Antibody mutations against a bacterial bAvd-like protein

The target is a bacterial bAvd-like domain-containing protein: MALQFPKYERHVLSAEIRSTLNRVLHLTVQAAKRYHKKTTLQDLDIEVEFLRALVRKARRLGYITPNRYEVWSRHIDEIGRMVGGWIRSVSGDSR

The starting antibody Fv, numbered sequentially along each chain: VH: EVQLQQSGAELVKPGASVKLSCTASGFSITEYGMHWVKQRPEQGLEWIGRIEPKSGDTRYDPKFQGKATITADTSSNSAYLQVSSLTSEDTAVYYCARSAVHYPVFNYWGQGTSVTVSS VL: DIQMTQTTSSLSASLGDRVTISCRASQDIERYLNWYQQKPDGTVKLLIYYSSRLISGVPSRFSGSGSGTDYSLTISNLEQEDVATYFCQQAYSELVTFGGGTKLEIK

In silico complex, binder last:
């Protein structure tokens, strides 16, 4: 059981975190450049929540230290609050 | 605005194949995962599989391996589902849906395509 | 293979009621649980993702909760437009599975 998971899952999980972070950055740029941004911001919110969940999984599996987890979680929380505020600011817009 | 437009209803004979289409507008399918879901009459939803159009990578539920083939055409921004060797068990509504590539949250769905397998 | 169970297949309630629909996973899915509404005409839409996060545009009378293996969708102040079948879906595995659905009717 233990032999089948730690090494392989670590590599796969690390790649997923990098991929998700890149998508968050891409969606952020898209939302900043688009006039009609509600759909892009919803997709961004979903990806940020996925990123948070992946980092939590890395901590549970022991792939990152508690200190690194705390630092990353704080940054992700800040990003999430910014995205939430951004969504609210465009709620009155038609698109 | 995001939309998934599916091809029209199909009436097909047992043993044949059918190919259904799902055309996206308002986004590029190369940035997402495209999924297919089956619903038999008066039944629940069954996930068939997905494609990552950028790479061509696919994943299927084992029940549909060899039965269903999912493809995509990035130039037409469309995903396709082919179901082969049709039987009455394949009579269903087939939905396409979009998610983040590796996070299957289906935030947009097509309208569904009815397939009826009849003699 | 993660099995999702909605033991209540059909539920009847009155306008204004509060109803709760349950969903159980065969293993811990770490809150990777989504809820969908399928209207009688076949239209499917996402209501809630990650157990409790409400999609923009979904009425606030919808809420989700749960963790581990046990999840629920709550509809407060039931309205006629809520007549639908509700499905849970786990997003923990790339091999996606849905619950069997709970059909909600108004009496």
């Amino acid at each position: 059981m233990a032999l089948q998971f730690p090494k392989y899952e670590r590599h796969v999980l690390s790649a997923e975190i990098r991929s998700t972070l890149n998508r968050v950055l891409h969606l952020t740029v898209q939302a900043a450049k688009r006039y009609h941004k509600k759909t892009t911001l919803q997709d961004l919110d979903i990806e940020v929540e996925f990123l948070r969940a992946l980092v939590r999984k890395a901590r549970r599996l022991g792939y990152i230290t508690p200190n690194r987890y705390e630092v990353w979680s704080r940054h992700i929380d800040e990003i999430g609050r910014m995205v939430g505020g951004w969504i609210r600011s465009v709620s009155g817009d038609s698109r | 605005e995001v939309q998934l437009q599916q091809s029209g209803a199909e009436l097909v004979k047992p043993g044949a194949s059918v190919k259904l289409s799902c055309t996206a507008s308002g986004f590029s399918i190369t940035e997402y995962g495209m999924h297919w879901v089956k619903q038999r009459p008066e039944q629940g939803l069954e996930w068939i599989g997905r494609i990552e159009p950028k790479s061509g990578d696919t994943r299927y539920d084992p029940k549909f391996q060899g039965k269903a083939t999912i493809t995509a055409d990035t130039s037409s921004n469309s995903a396709y589902l082919q179901v082969s060797s049709l039987t009455s068990e394949d009579t269903a509504v087939y939905y396409c849906a979009r998610s983040a590539v590796h996070y299957p949250v289906f935030n947009y769905w097509g309208q569904g395509t009815s397939v009826t397998v009849s003699s | 293979d993660i099995q999702m169970t909605q033991t209540t297949s059909s539920l009847s309630a009155s306008l204004g009621d509060r109803v709760t629909i349950s969903c159980r996973a065969s293993q811990d899915i770490e809150r990777y649980l989504n809820w969908y509404q399928q209207k009688p005409d076949g239209t499917v839409k996402l209501l809630i993702y990650y157990s409790s996060r409400l999609i923009s545009g979904v009425p606030s009378r919808f809420s989700g909760s749960g963790s581990g293996t046990d999840y629920s969708l709550t509809i407060s102040n039931l309205e006629q437009e809520d007549v639908a079948t509700y499905f849970c879906q786990q997003a923990y595995s790339e091999l996606v599975t849905f619950g069997g659905g709970t059909k909600l009717e108004i009496k």

The structures here are models, so read every effect on binding as a prediction, not a measurement.

1. What happens with VH Y103→F in CDR-H3 and VL A91→H in CDR-L3? Result: Computed binding goes down. In the parent, VH Y103 rests against target I46 and F50, while VL A91 has no lasting contact. The candidate removes a hydroxyl and enlarges a small side chain, but it cannot be placed reliably, so neither mutation can be singled out. The starting design remains the parent.

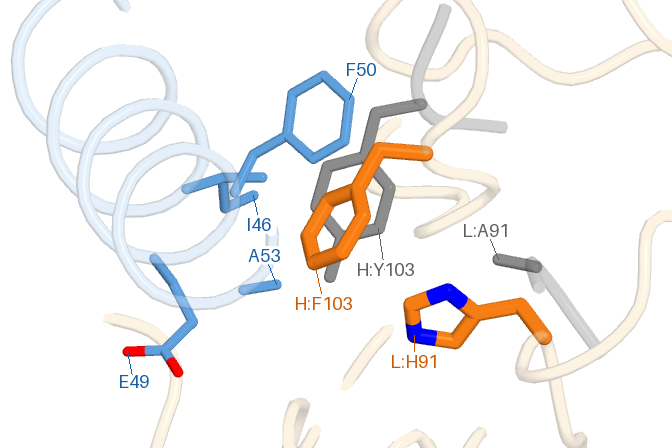
VH Y103→F and VL A91→H near target I46, E49, F50 and A53, with old side chains gray, new ones orange and target residues blue. Throughout, dashed lines are the polar contacts of just the one model drawn; a bond that most other predictions lack is treated as absent in the text.

2. How does the antibody respond to VL Y32→S in CDR-L1, framework Y49→L and Y50→L in CDR-L2? Result: Computed binding holds about level. VL S32 gives up target F50 and A53. VL L49 keeps target E49 but loses I46 and the hydrogen bond to D45, and VL L50 only grazes the surface, losing the bond to target R56. The antibody shifts: VH R98 loses its salt bridge to target D43, while VH Y32 trades its D43 hydrogen bond for bonds to R23 and E47. These new contacts may offset the losses. The parent stays.

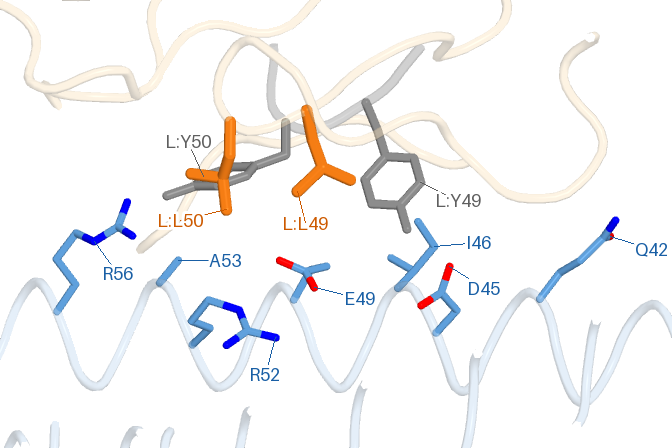
VL Y49→L and Y50→L beside target D45, I46, E49, A53 and R56.

3. What about VH P104→D in CDR-H3 with VL E94→G in CDR-L3? Result: Computed binding goes down. Neither original residue touches the target steadily, and the candidate's placement is uncertain, so contacts offer no explanation. Removing proline and adding glycine might loosen the loops. Both mutations are dropped.

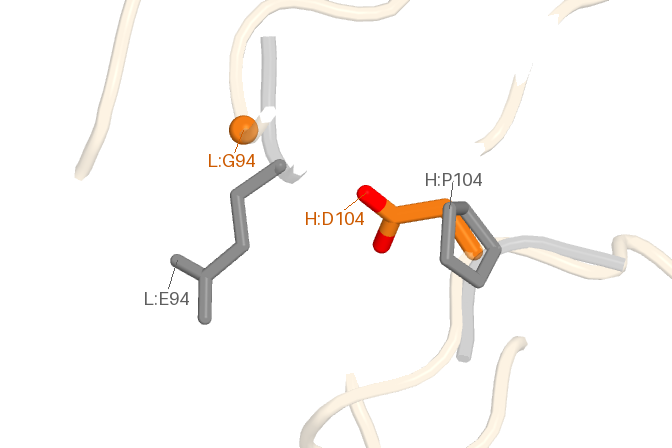
VH P104→D and VL E94→G, with no target residue near enough to draw.

4. What follows from VH E31→D in CDR-H1 and VH A100→S in CDR-H3? Result: Computed binding is essentially unchanged. VH E31 only brushes target H26, whereas D31 makes a backbone hydrogen bond to target R23. VH S100 turns a faint contact with target E47 into a hydrogen bond. Such bonds may gain little because they replace bonds to water. The parent is kept.

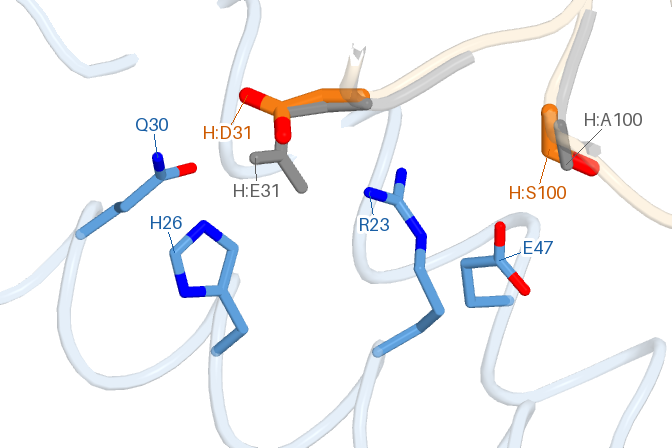
VH E31→D and A100→S with target R23, H26, Q30 and E47.

5. How do VH A100→F and Y103→M, both in CDR-H3, fare? Result: Computed binding goes down, and no dependable complex emerges. A large ring replaces the alanine that just reaches target E47, and a flexible chain replaces the ring against target I46 and F50. Crowding or the loss of a flat packing surface could be responsible. Neither is carried forward.

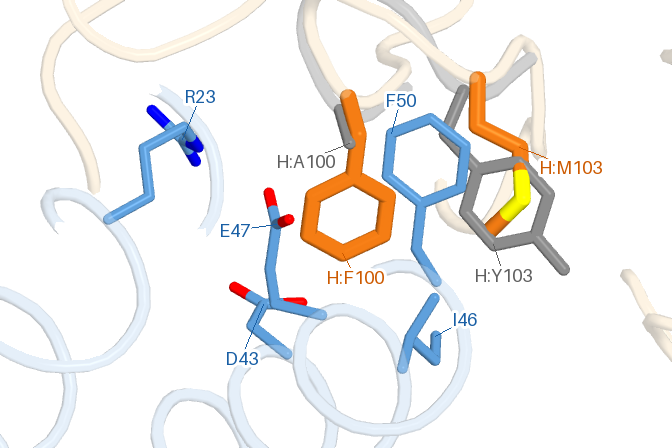
VH A100→F and Y103→M among target R23, D43, I46, E47 and F50.

6. What comes of VH H102→V in CDR-H3 plus framework VL Y49→N? Result: Down goes computed binding, with the docking left uncertain. VH H102 only skims target E16 and F50, but VL Y49 covers target I46 and E49 and hydrogen-bonds to D45. Asparagine may be too short and polar for that job, though the valine could also contribute. The parent stands.

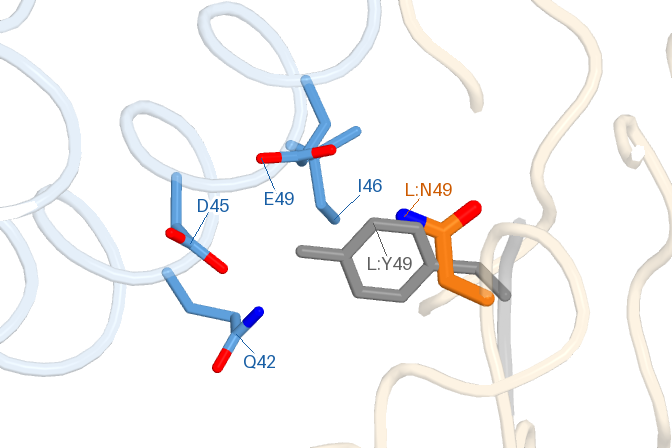
VL Y49→N, overlaid on the parent's pose, by target Q42, D45, I46 and E49.

7. What if VH N107→L in CDR-H3 accompanies VL S56→K in CDR-L2? Result: Computed binding goes down, and the model cannot settle on an arrangement. VH N107 hydrogen-bonds to target D43 and touches I46, while VL S56 lightly meets target Q42. Leucine's side chain cannot form that bond, a plausible cost that is not separated from the lysine's effect. Both are discarded.

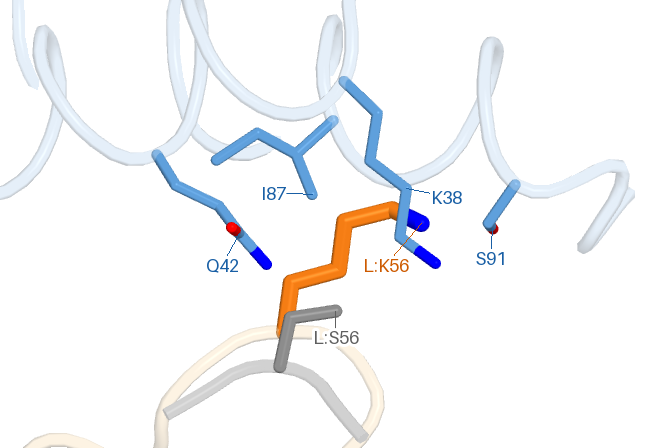
VL S56→K with target K38, Q42, I87 and S91.

8. Where do VH A100→L, H102→L and Y103→F, all in CDR-H3, lead? Result: Computed binding goes up sharply. VH L100 fits against target I46 and E47, where alanine scarcely reached E47. VH L102 firms up the faint contacts with target E16 and F50, and VH F103 keeps those with I46 and F50. The loop probably buries more nonpolar surface, including the carbon stems of the glutamates. Credit belongs to the set, especially since Y103→F also appeared in candidate 1. This becomes the parent.

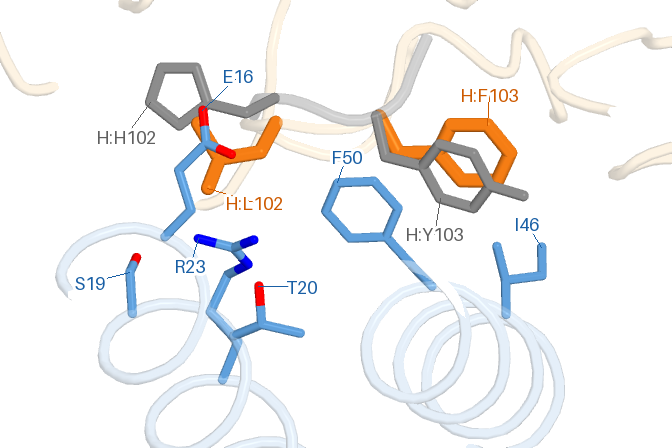
VH H102→L and Y103→F with target E16, S19, T20, R23, I46 and F50.

9. What is the effect of VH F103→L with VL Y32→G? Result: Computed binding goes down steeply, leaving no trustworthy placement. In the parent both rings lie against target F50, and VH F103 also meets I46. Leucine offers less surface and glycine has no side chain, so this hydrophobic patch is probably less well covered. The parent is retained.

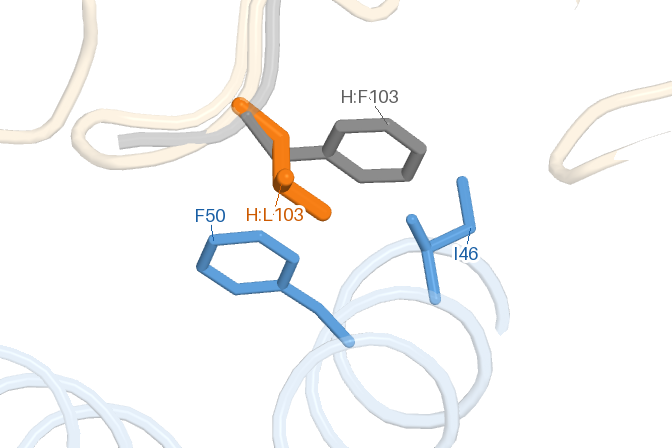
VH F103→L, overlaid on the parent's pose, next to target I46 and F50.

10. How about VH V101→D in CDR-H3 and VL Y49→W? Result: Computed binding goes down a long way, and the complex is poorly defined. VH V101 leans on target R23, and VL Y49 on target I46 and E49. Aspartate could in principle pair with the arginine, but it sacrifices nonpolar contact, and tryptophan may be too bulky. Neither is kept.

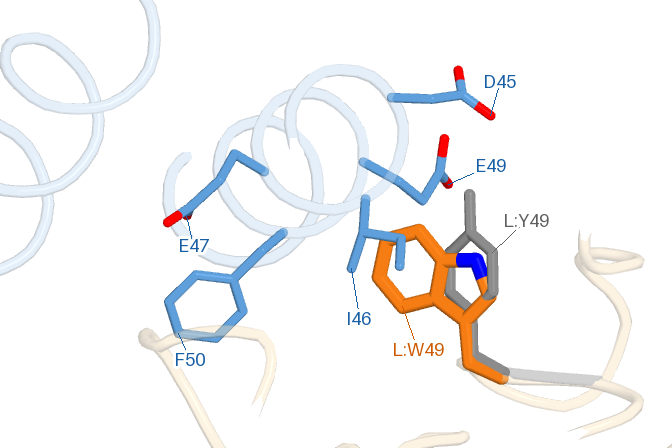
VL Y49→W, overlaid on the parent's pose, amid target D45, I46, E47, E49 and F50.

11. What do VH R98→H in CDR-H3 and VL Q27→E and Y32→F in CDR-L1 do? Result: Computed binding goes far down, without a credible docking. VH R98 forms a salt bridge with target D43 that the shorter, mostly neutral histidine is unlikely to reproduce. This is the likeliest cause, though unproven, since VL Q27 has no steady contact and VL F32 preserves the ring that meets target F50. The parent stays.

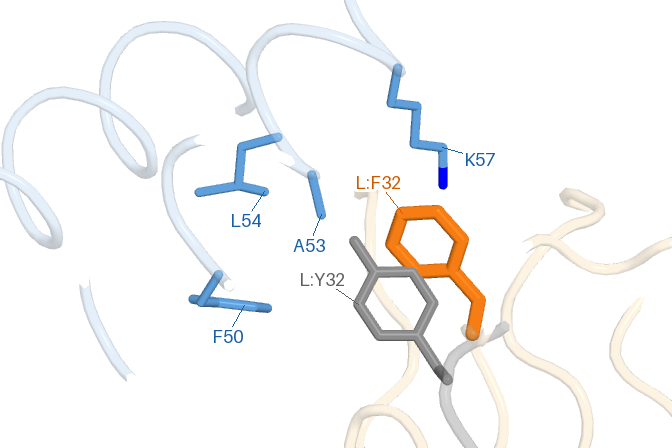
VL Y32→F facing target F50, A53, L54 and K57.

12. What happens when VH Y32→R in CDR-H1 joins VH F103→M? Result: Computed binding goes down heavily, and the placement is unreliable. VH Y32 both lies against target D43 and hydrogen-bonds to it, a fit arginine may not match despite its complementary charge. Methionine at VH 103 again removes the ring from target I46 and F50. Both are set aside.

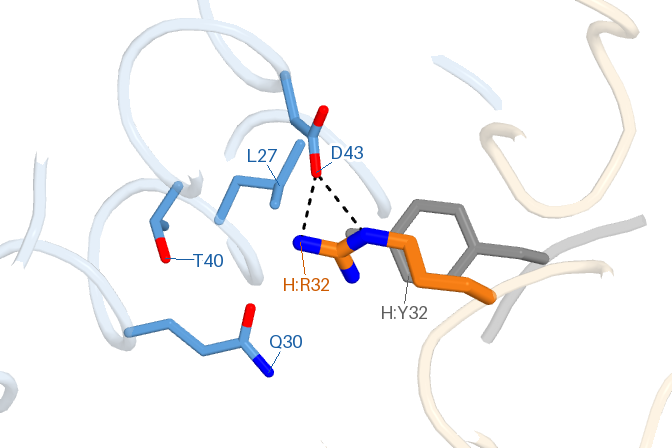
VH Y32→R near target L27, Q30, T40 and D43.

13. And VH L100→R with L102→H? Result: Computed binding goes down by a wide margin, with no firm pose. The mutations remove the leucines that meet target I46 and E47, and E16 and F50, respectively. Arginine near target E47 looks complementary, yet the outcome suggests that nonpolar fit matters more at one or both positions. The leucines stay.

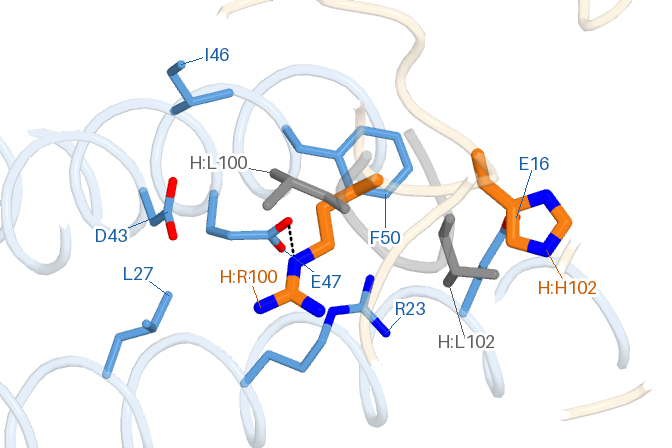
VH L100→R and L102→H among target E16, R23, D43, I46, E47 and F50.

14. How does the design take VL E30→D in CDR-L1 and VL A91→H? Result: Computed binding goes up. The shorter VL D30 keeps the salt bridge to target R60 but loses the one to K57. VL H91 reaches target F50, which alanine did not, and VH V105 now touches F50 too. Fuller enclosure of that ring may explain the gain. A91→H was also in candidate 1, so its value may depend on the remodeled CDR-H3 or on VL D30. This is the new parent.

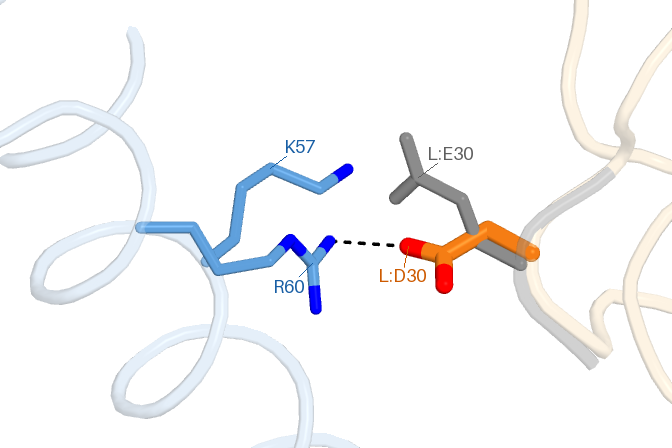
VL E30→D with target K57 and R60.

15. What results from VH E31→Q, VL H91→I and VL E94→Q? Result: Computed binding goes down greatly, and the docking is in doubt. In this parent, VH E31 hydrogen-bonds to target H26 and Q30 and makes a backbone bond to R23. Neutralizing it may weaken that network, while isoleucine removes the VL H91 ring from target F50. VL E94 has no steady contact. None is adopted.

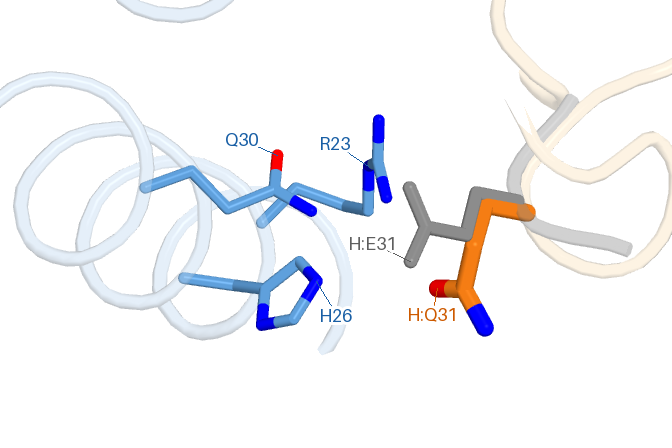
VH E31→Q, overlaid on the parent's pose, beside target R23, H26 and Q30.

16. What about VH Y108→G in CDR-H3, VL Y50→I and VL S93→E in CDR-L3? Result: Computed binding goes down. VH G108 loses target T39, VL I50 keeps target F50 but trades A53 for E49, and VL 93 stays out of contact. VH F103 also parts from target L54, and VL Y32 from target F50. Thinner packing is the likely cost, and the parent is kept.

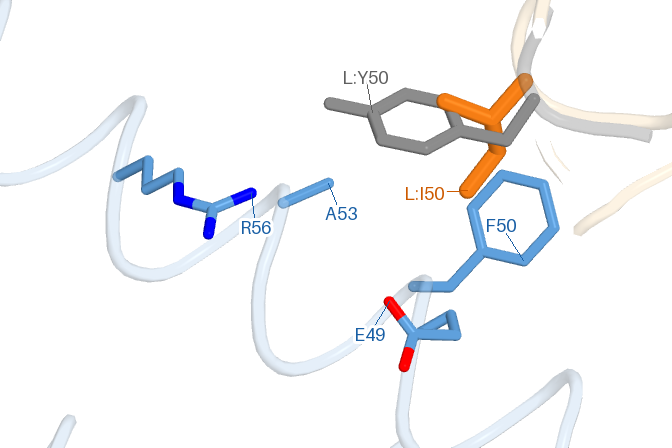
VL Y50→I with target E49, F50, A53 and R56.

17. How do VL Y49→E, Y50→F and S93→A fare? Result: Computed binding goes down, and the antibody sits differently. The glutamate loses the tyrosine's contacts with target I46, E49 and F50, perhaps repelled by acidic target D45 and E49. The phenylalanine keeps target F50 and A53 and adds E49, while VL 93 again makes no steady contact. The parent is unchanged.

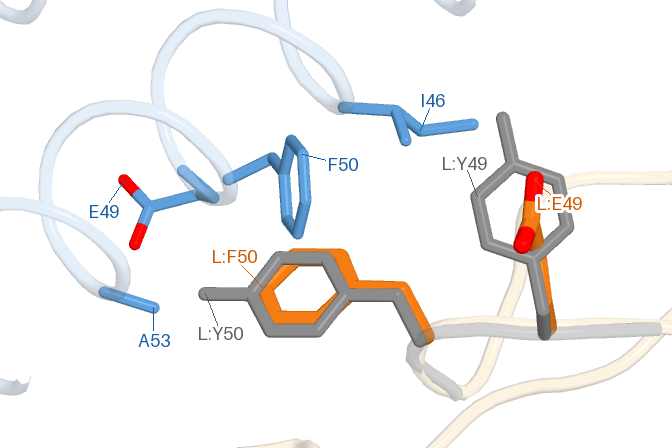
VL Y49→E and Y50→F, with the parent overlaid on the new pose, near target I46, E49, F50 and A53.

The best design is candidate 14, carrying VH A100→L, H102→L and Y103→F with VL E30→D and A91→H. Its computed binding is far above that of the start, although the modeled interface is only moderately confident.

Its sequence: VH: EVQLQQSGAELVKPGASVKLSCTASGFSITEYGMHWVKQRPEQGLEWIGRIEPKSGDTRYDPKFQGKATITADTSSNSAYLQVSSLTSEDTAVYYCARSLVLFPVFNYWGQGTSVTVSS VL: DIQMTQTTSSLSASLGDRVTISCRASQDIDRYLNWYQQKPDGTVKLLIYYSSRLISGVPSRFSGSGSGTDYSLTISNLEQEDVATYFCQQHYSELVTFGGGTKLEIK

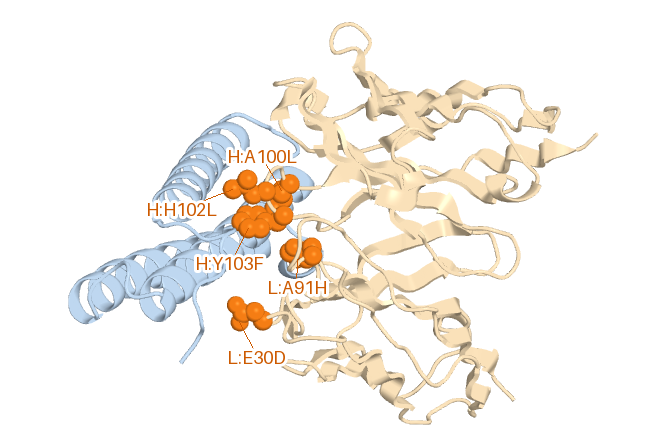
The final complex, with the target pale blue, the antibody pale orange and side chains that differ from the start as orange spheres.

What does this target want? The predictions favor close, largely nonpolar cover for the helical patch around target I46 and F50. VH L100 covers I46, VH F103 and V105 meet F50, and VH L102 extends to target E16. VL Y32, Y49, Y50 and H91 add rings around target F50, although the starting design tolerated replacing those tyrosines by shifting its pose.

Around this core, the predictions favor keeping polar partners: VH Y32, R98 and N107 for target D43, VH E31 for target R23, H26 and Q30, VL R53 for target E49, and an acid at VL 30 for target R60. VH Y108 covers target T39.

They argue against charged residues at VH 100, VH 101 or VL 49, against replacing the ring at VH 103 with leucine or methionine, and against counting on extra hydrogen bonds alone. Every candidate combines mutations, so these preferences are inferences from combinations.